# Reading mutations in a nanobody against phosphoribosylpyrophosphate synthetase

A phenylalanine on a loop is the most distinctive residue of the site considered here, a surface where loops, strands and helix meet. The target was phosphoribosylpyrophosphate synthetase from Acidimicrobiales, possibly just one domain of it, and the binders were a ranked series of nanobody variants. All structures and binding effects were model predictions, so experiments might tell a different story.

Target sequence: MDSPDTVTDAVKLLAAEGYGEDFELVGGVLQWGDRQATCTVGDVQVERLYRFEGPSDPGDEMIVFGLYDPASDTRGTLASGFGPSADPEVLDHLVGLTTRYRPMP

Starting nanobody: QLQLVESGGGLVQAGGSMRLSCAASGSGDFLWTGWHRQAPGKQRELVAAISDGGAIYDDSVKGRFTISRDNTKNTVYLQMNSLKVEDTAVYYCARLDSDGSGFEVYWGQGTQVTVSS

Structure prediction before any mutation:
């Protein structure tokens, strides 16, 4: 079973599995394709989930999602800080995403 | 090793209150503990979850339900006030545990909440 050691490894693994778009989360909206494509973060499915130590402090965490937007049939990755120094509004969205994680059978 | 044991469900009249408890019987690294519910003929949906970063709620329960935790007892509570018939469902405790760089969701057995008019 592949268990990536770093954020970079997780992104590469997810890209090989079909999560090729690079999602960015801004104010509850996911953006990709140089901000030409968007969807509401509440509408995506969470298919993959990884957690790592952050790049700056040992206690800071990074989280990596493999997301699927059924409306556009698009898969991509979202990587973000996920620890005490994260923006509280961003963290709230990220926690919400993790509650919808359903590993595929 | 982890077991999630729910308690507190049952029958209650609309407008009433009920508190659910979820006790974890093991240790582990996890992100959140929370509650999902499944009404007949519907998909299982999030009700509330609590993490170190705070609590989140489904819009349908905001202002009526409160999730809290007691880390000394490894227990999470869901206080449900102003209950409505549409809150009738099986309520499942769930926890998202870390396993290396991956995650696993553990589910409790579920407890029936029935709200009568």

Residues are numbered sequentially along each chain, without an antibody numbering scheme. Each candidate was made from the best design so far and compared with it, beginning with the starting nanobody, which had no reliable predicted position on the target.

## Candidate 1: L96→F

The mutation L96→F, in the nanobody's CDR3, gave a poorer predicted binder. Phenylalanine kept the position hydrophobic while replacing a branched side chain with a larger, flat ring. Neither version could be placed on the target with confidence, so contacts could not explain the difference. The starting design was kept.

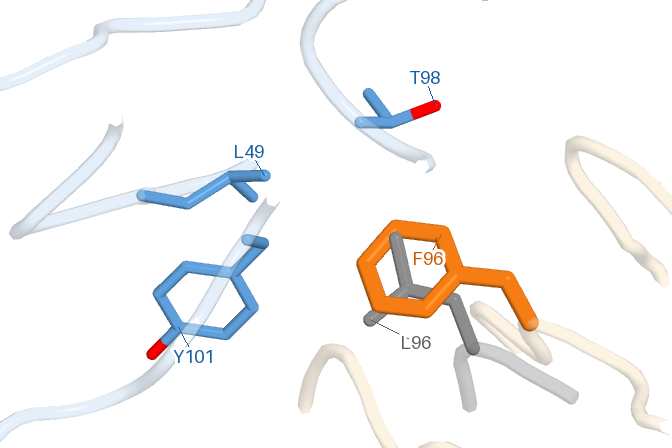
L96→F with the old side chain in gray, the new one in orange, and target residues L49, T98 and Y101 in blue. Only one of the repeated predictions is pictured each time, with dashes for its possible hydrogen bonds; the text follows the consensus of the predictions, so the two can differ.

## Candidate 2: F103→N

F103→N, also in CDR3, was disfavored by the calculation. A large aromatic side chain became a small polar amide, which offers less surface to bury and needs hydrogen-bond partners when taken out of water. With no trustworthy pose before or after, that chemistry could not be tied to any part of the target. The binder retained F103.

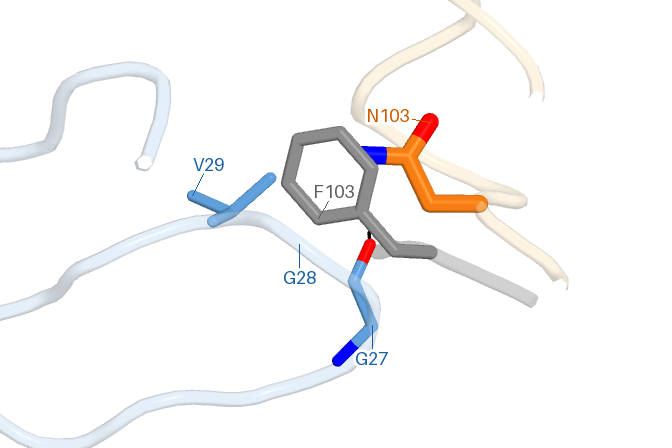
F103→N with target residues G27, G28 and V29, the earlier binder overlaid on the candidate's pose.

## Candidate 3: S51→I

With S51→I in CDR2, the modelled interaction got stronger. The nanobody now took up a defined pose, in which I51 packed against the target's loop residues F82 and G83 and its helix residue L91.

Serine's small, polar side chain has little to offer an aromatic ring and a leucine. Isoleucine probably supplied enough nonpolar surface to anchor CDR2 between them. This candidate became the best design so far.

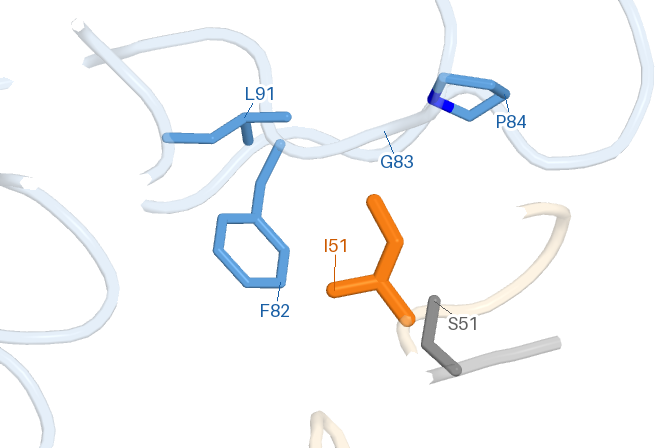
S51→I with target residues F82, G83, P84 and L91, the earlier binder overlaid on the candidate's pose.

## Candidate 4: W32→F and I56→N

Combining W32→F in CDR1 with I56→N in CDR2 made a much poorer predicted binder. The binder's W32 had rested against target V95 and T99 and formed a hydrogen bond with T98, while its I56 had touched target L91. After the mutations, the pose was no longer reliable.

Phenylalanine lacks both the reach of tryptophan and its ring NH, and asparagine is a poor partner for a leucine. Either change could have been responsible, and this pair could not separate them. Both were discarded.

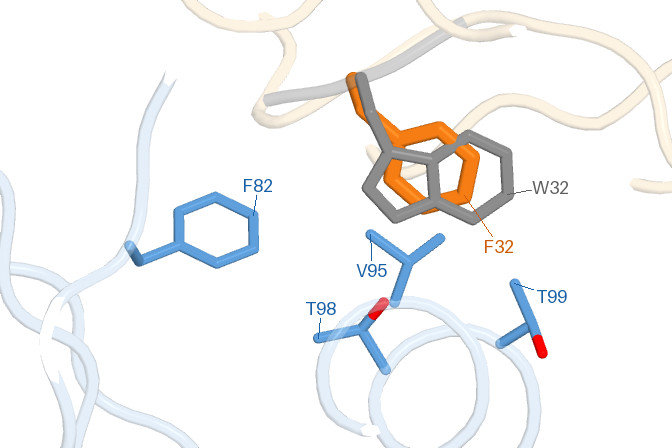
W32→F with target residues F82, V95, T98 and T99.

## Candidate 5: G54→I

The calculation favored G54→I in CDR2. Glycine had made no consistent contact with the target, whereas isoleucine lay against target P84. The binder's I51 also picked up a contact with target V95.

A proline ring presents a small nonpolar face that an aliphatic side chain can cover. The mutation plausibly widened the hydrophobic patch around I51, although the loss of glycine's flexibility may also have mattered. I54 was carried forward alongside I51.

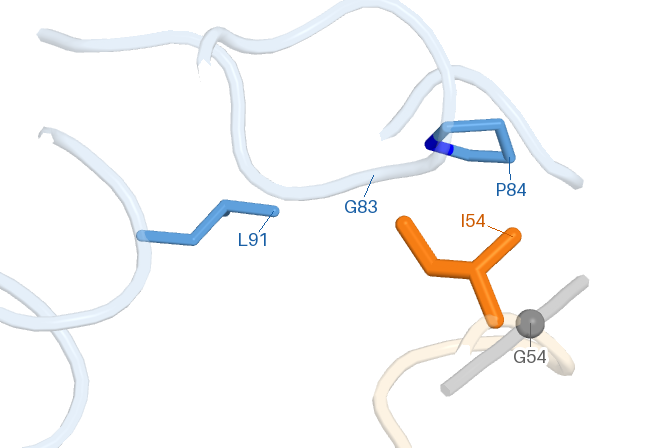
G54→I with target residues G83, P84 and L91.

## Candidate 6: I51→M and D58→K

When I51→M and D58→K were made together in CDR2, the modelled interaction got far weaker. The binder's I51 had been nestled among target F82, L91 and V95, and its D58 had sat near the similarly charged target D92. The candidate had no well-defined pose.

On charge alone, a lysine near D92 would have looked attractive. Perhaps flexible methionine fitted the hydrophobic patch less well, or perhaps lysine disturbed its own surroundings. The cause remained unresolved, and neither mutation was kept.

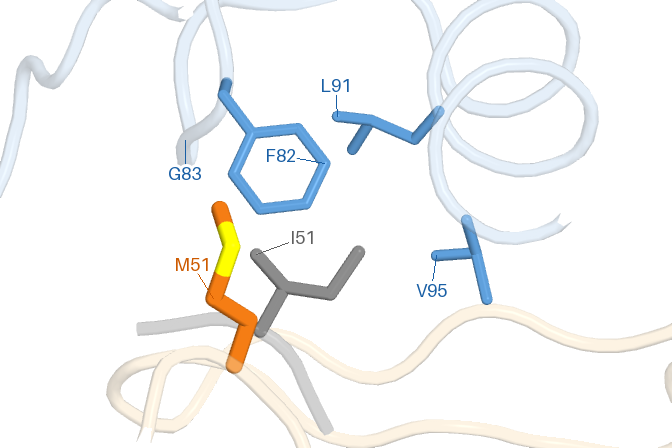
I51→M with target residues F82, G83, L91 and V95, the candidate overlaid on the earlier design's pose.

## Candidate 7: F30→L

F30→L in CDR1 was expected to hurt greatly. The binder's F30 had only grazed target R51, yet with leucine there the nanobody could no longer be placed confidently.

So marginal a contact did not explain so large an effect. One possibility was that the ring supported the shape of CDR1 and thereby positioned its neighbors L31 and W32. A residue can matter while hardly touching the target, and F30 stayed.

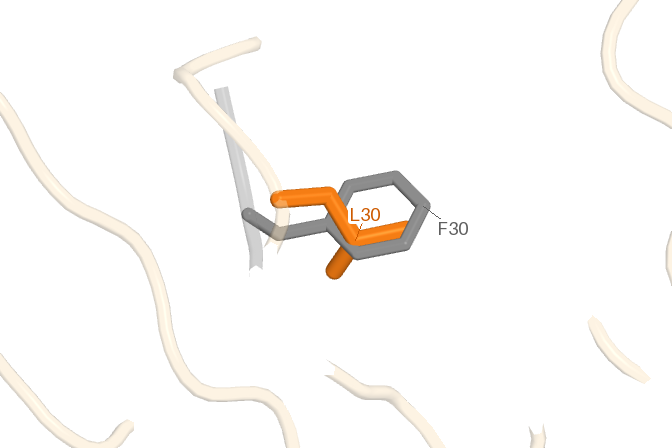
F30→L, with no target residue near enough to be drawn.

## Candidate 8: L31→F

L31→F in CDR1 weakened the modelled interaction. Leucine had packed against target R51, while phenylalanine met target I63 and F82 instead. Elsewhere, the binder's W32 lost its contact with target F82, and framework residue L46 lost its contact with target D92. The binder's D58 also no longer lay near the negative charge of D92.

The new ring found hydrophobic partners, but apparently at the expense of other packing, and any relief of charge repulsion did not compensate. L31 was retained.

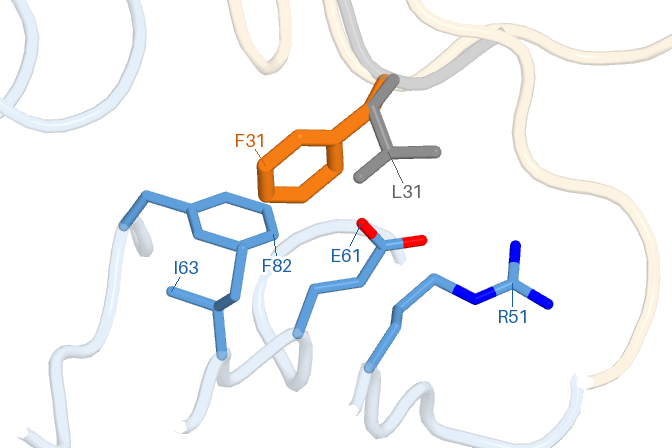
L31→F with target residues R51, E61, I63 and F82.

## Candidate 9: F103→T

The CDR3 mutation F103→T produced a poorer predicted binder. Phenylalanine had spanned the target's strand residues L49, Y50 and R51 as well as loop residue Y101. Threonine reached only Y101, presumably because it was too short to cover the strand.

The binder's I56 gained a contact with target P88, and its D52 was no longer close to the like-charged target E61. These changes evidently did not make up for the missing ring, and the best design so far stood.

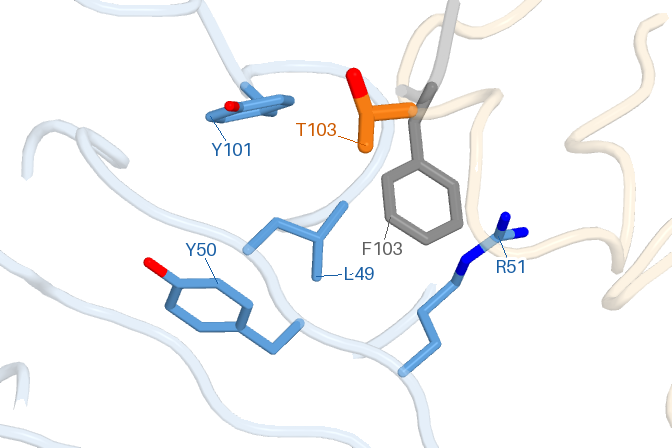
F103→T with target residues L49, Y50, R51 and Y101.

## Candidate 10: L31→W and D58→S

L31→W in CDR1, paired with D58→S in CDR2, was strongly disfavored by the calculation. Beforehand, the binder's L31 had touched target R51 and its D58 had been near target D92. Afterward, no dependable pose emerged.

Since phenylalanine had already been disfavored at position 31, crowding by the still larger tryptophan was a reasonable suspicion. However, both candidates that replaced D58 had fared very poorly, so a role for that aspartate could not be excluded. Neither mutation went forward.

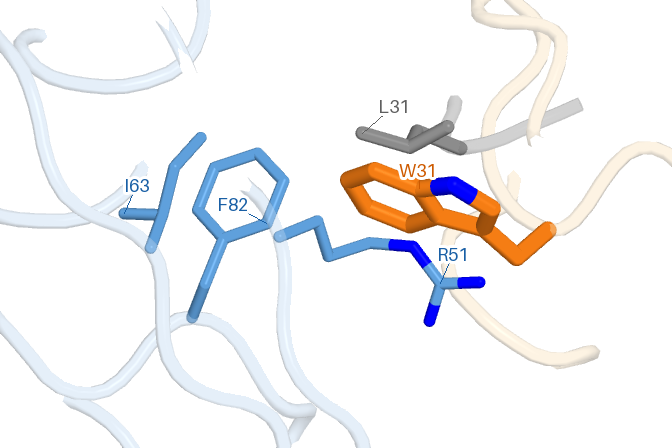
L31→W with target residues R51, I63 and F82.

## Candidate 11: V105→G

The modelled interaction became much weaker with V105→G in CDR3. Valine had packed against the target's helix residue T99, whereas glycine merely brushed target P103.

Threonine has a methyl group that can pack with a small hydrophobic partner, and glycine offered no side chain for the purpose. Glycine may also have loosened CDR3, making its bound shape more costly to adopt. The mutation was dropped.

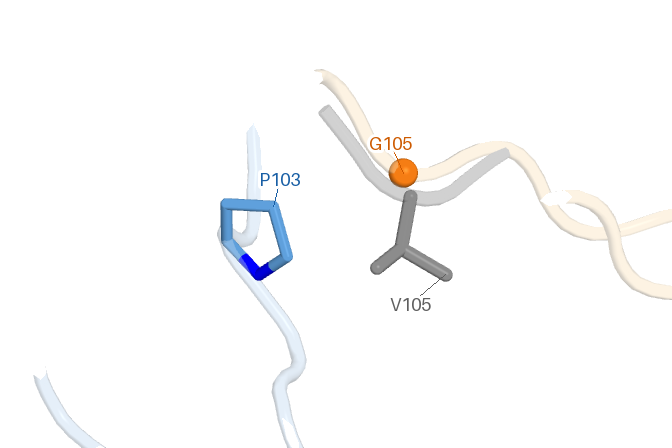
V105→G with target residue P103, the earlier binder overlaid on the candidate's pose.

## Candidate 12: W32→L

W32→L in CDR1 gave a far poorer predicted binder. Tryptophan had bridged target F82 in the loop and V95 and T99 in the helix, while hydrogen bonding to T98. With leucine, the nanobody's placement became uncertain.

Unlike candidate 4, this one isolated position 32. Hydrophobic character alone appeared insufficient, which suggested a need for the broad indole ring, its hydrogen bond, or both. W32 remained in place.

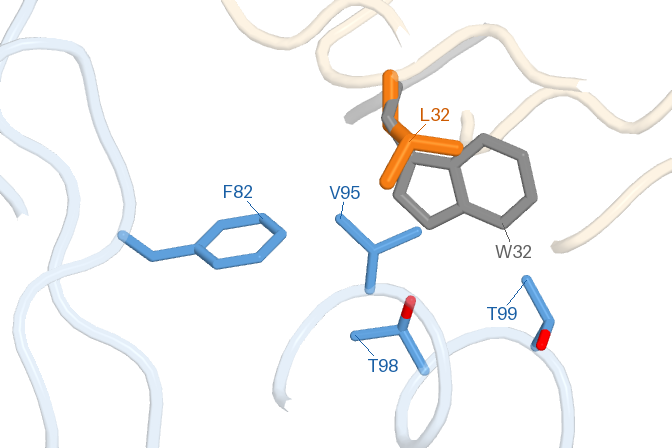
W32→L with target residues F82, V95, T98 and T99.

## Candidate 13: L96→F and V105→L

Together, the CDR3 mutations L96→F and V105→L yielded a better predicted binder. The binder's L96 had contacted target T98, and F96 kept that contact while also reaching target L49. L105 packed against target T99, as valine had. Elsewhere, the binder's I56 gained target P88 and D92 as partners, its D52 was no longer near target E61, and its W107 lost contact with T99.

The larger side chains may have filled the space between strand and helix more fully. L96→F alone had been disfavored in candidate 1, but that design lacked I51 and I54. The reversal could therefore have reflected the changed background, V105→L, or the pairing. Both mutations entered the best design so far.

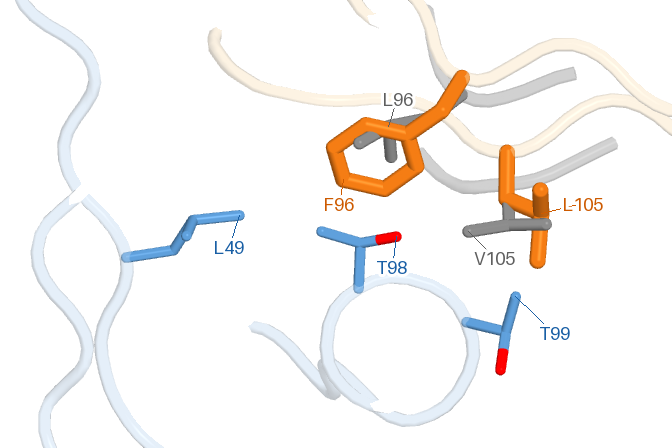
L96→F and V105→L with target residues L49, T98 and T99.

## Candidate 14: F103→M

F103→M in CDR3 was expected to hurt. Methionine preserved the contacts with target L49, Y50 and R51 but lost the one with Y101.

This mirrored threonine, which had kept Y101 and lost the strand. Of the three side chains, only phenylalanine touched both regions, probably because of its broad, rigid ring. It was kept.

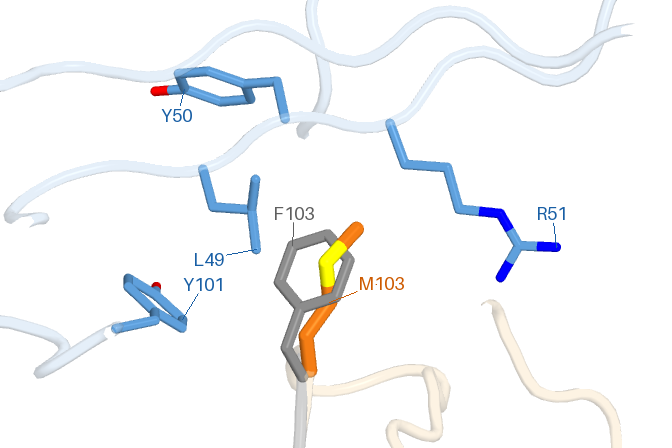
F103→M with target residues L49, Y50, R51 and Y101.

## Candidate 15: D52→L

D52→L in CDR2 left the modelled interaction essentially unchanged. Aspartate had lain against target P84, while leucine touched target E61 and F82.

Removing a negative charge near a glutamate might have seemed useful, but the binder's D52 was already clear of E61 in the best design so far. The mutation seemingly traded one set of contacts for another of similar worth, and it was not adopted.

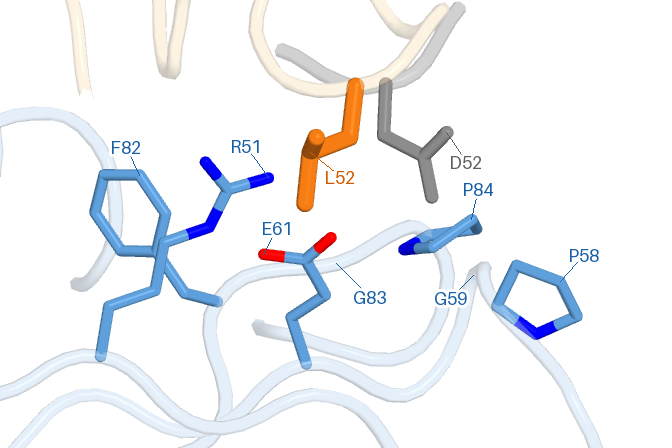
D52→L with target residues including E61, F82, G83 and P84.

## Candidate 16: I51→L

The calculation was roughly indifferent to I51→L in CDR2. Leucine held on to target F82 and L91 but not V95. The binder's D52 again came near target E61, and its I56 lost contact with target D92.

These shifts carried no clear predicted cost, suggesting that either branched hydrophobic side chain could cover F82 and L91 adequately. I51 was retained.

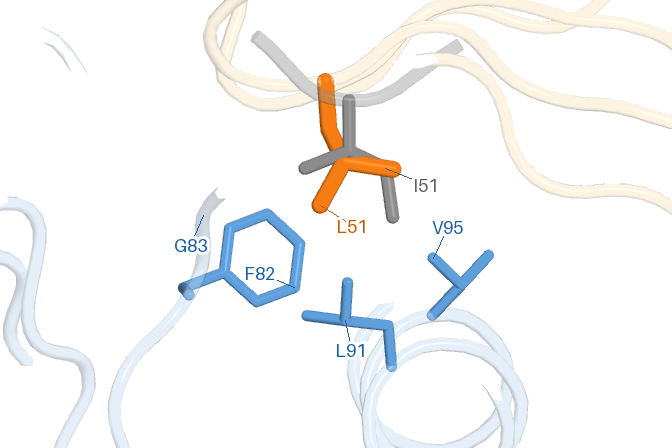
I51→L with target residues F82, G83, L91 and V95.

## The resulting design

Candidate 13 was the best overall, carrying S51→I, G54→I, L96→F and V105→L. It was a far better predicted binder than the start, although its interface was modelled with only moderate confidence.

Final nanobody: QLQLVESGGGLVQAGGSMRLSCAASGSGDFLWTGWHRQAPGKQRELVAAIIDGIAIYDDSVKGRFTISRDNTKNTVYLQMNSLKVEDTAVYYCARFDSDGSGFELYWGQGTQVTVSS

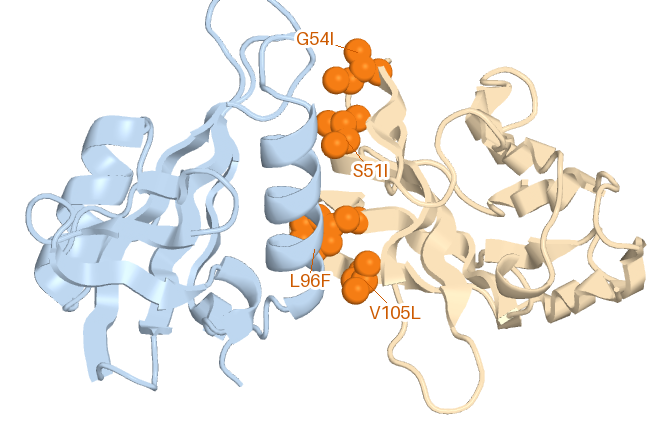
The whole final complex, with the target in pale blue, the binder in pale orange, and side chains that differ from the start as orange spheres.

## What this target wants from a binder

The predictions favored a largely hydrophobic interface shared among all three CDRs. In CDR2, they favored isoleucine or leucine at position 51, against target F82 and L91, and isoleucine over glycine at 54, against P84. The binder's I56 and framework L46 extended this surface along the target's helical residues, though neither was tested alone.

In CDR1, the preference was for tryptophan at 32, spanning target F82, V95 and T99 with a hydrogen bond to T98, together with leucine at 31 and phenylalanine at 30. The binder's D29 formed a modelled salt bridge with target R51 while lying near the like-charged E53, but was never varied.

In CDR3, the calculation favored phenylalanine at 103, reaching from the target's L49–R51 strand to Y101, and the pair F96 and L105 against target L49, T98 and T99.

The changes to avoid, by these predictions, were trading the aromatic rings at binder positions 30, 32 and 103 for smaller side chains, putting a bulky ring at 31, and stripping the side chain from 105. Removing acidic residues brought no demonstrated gain: it was neutral at 52, and at 58 it was tried only within strongly disfavored pairs.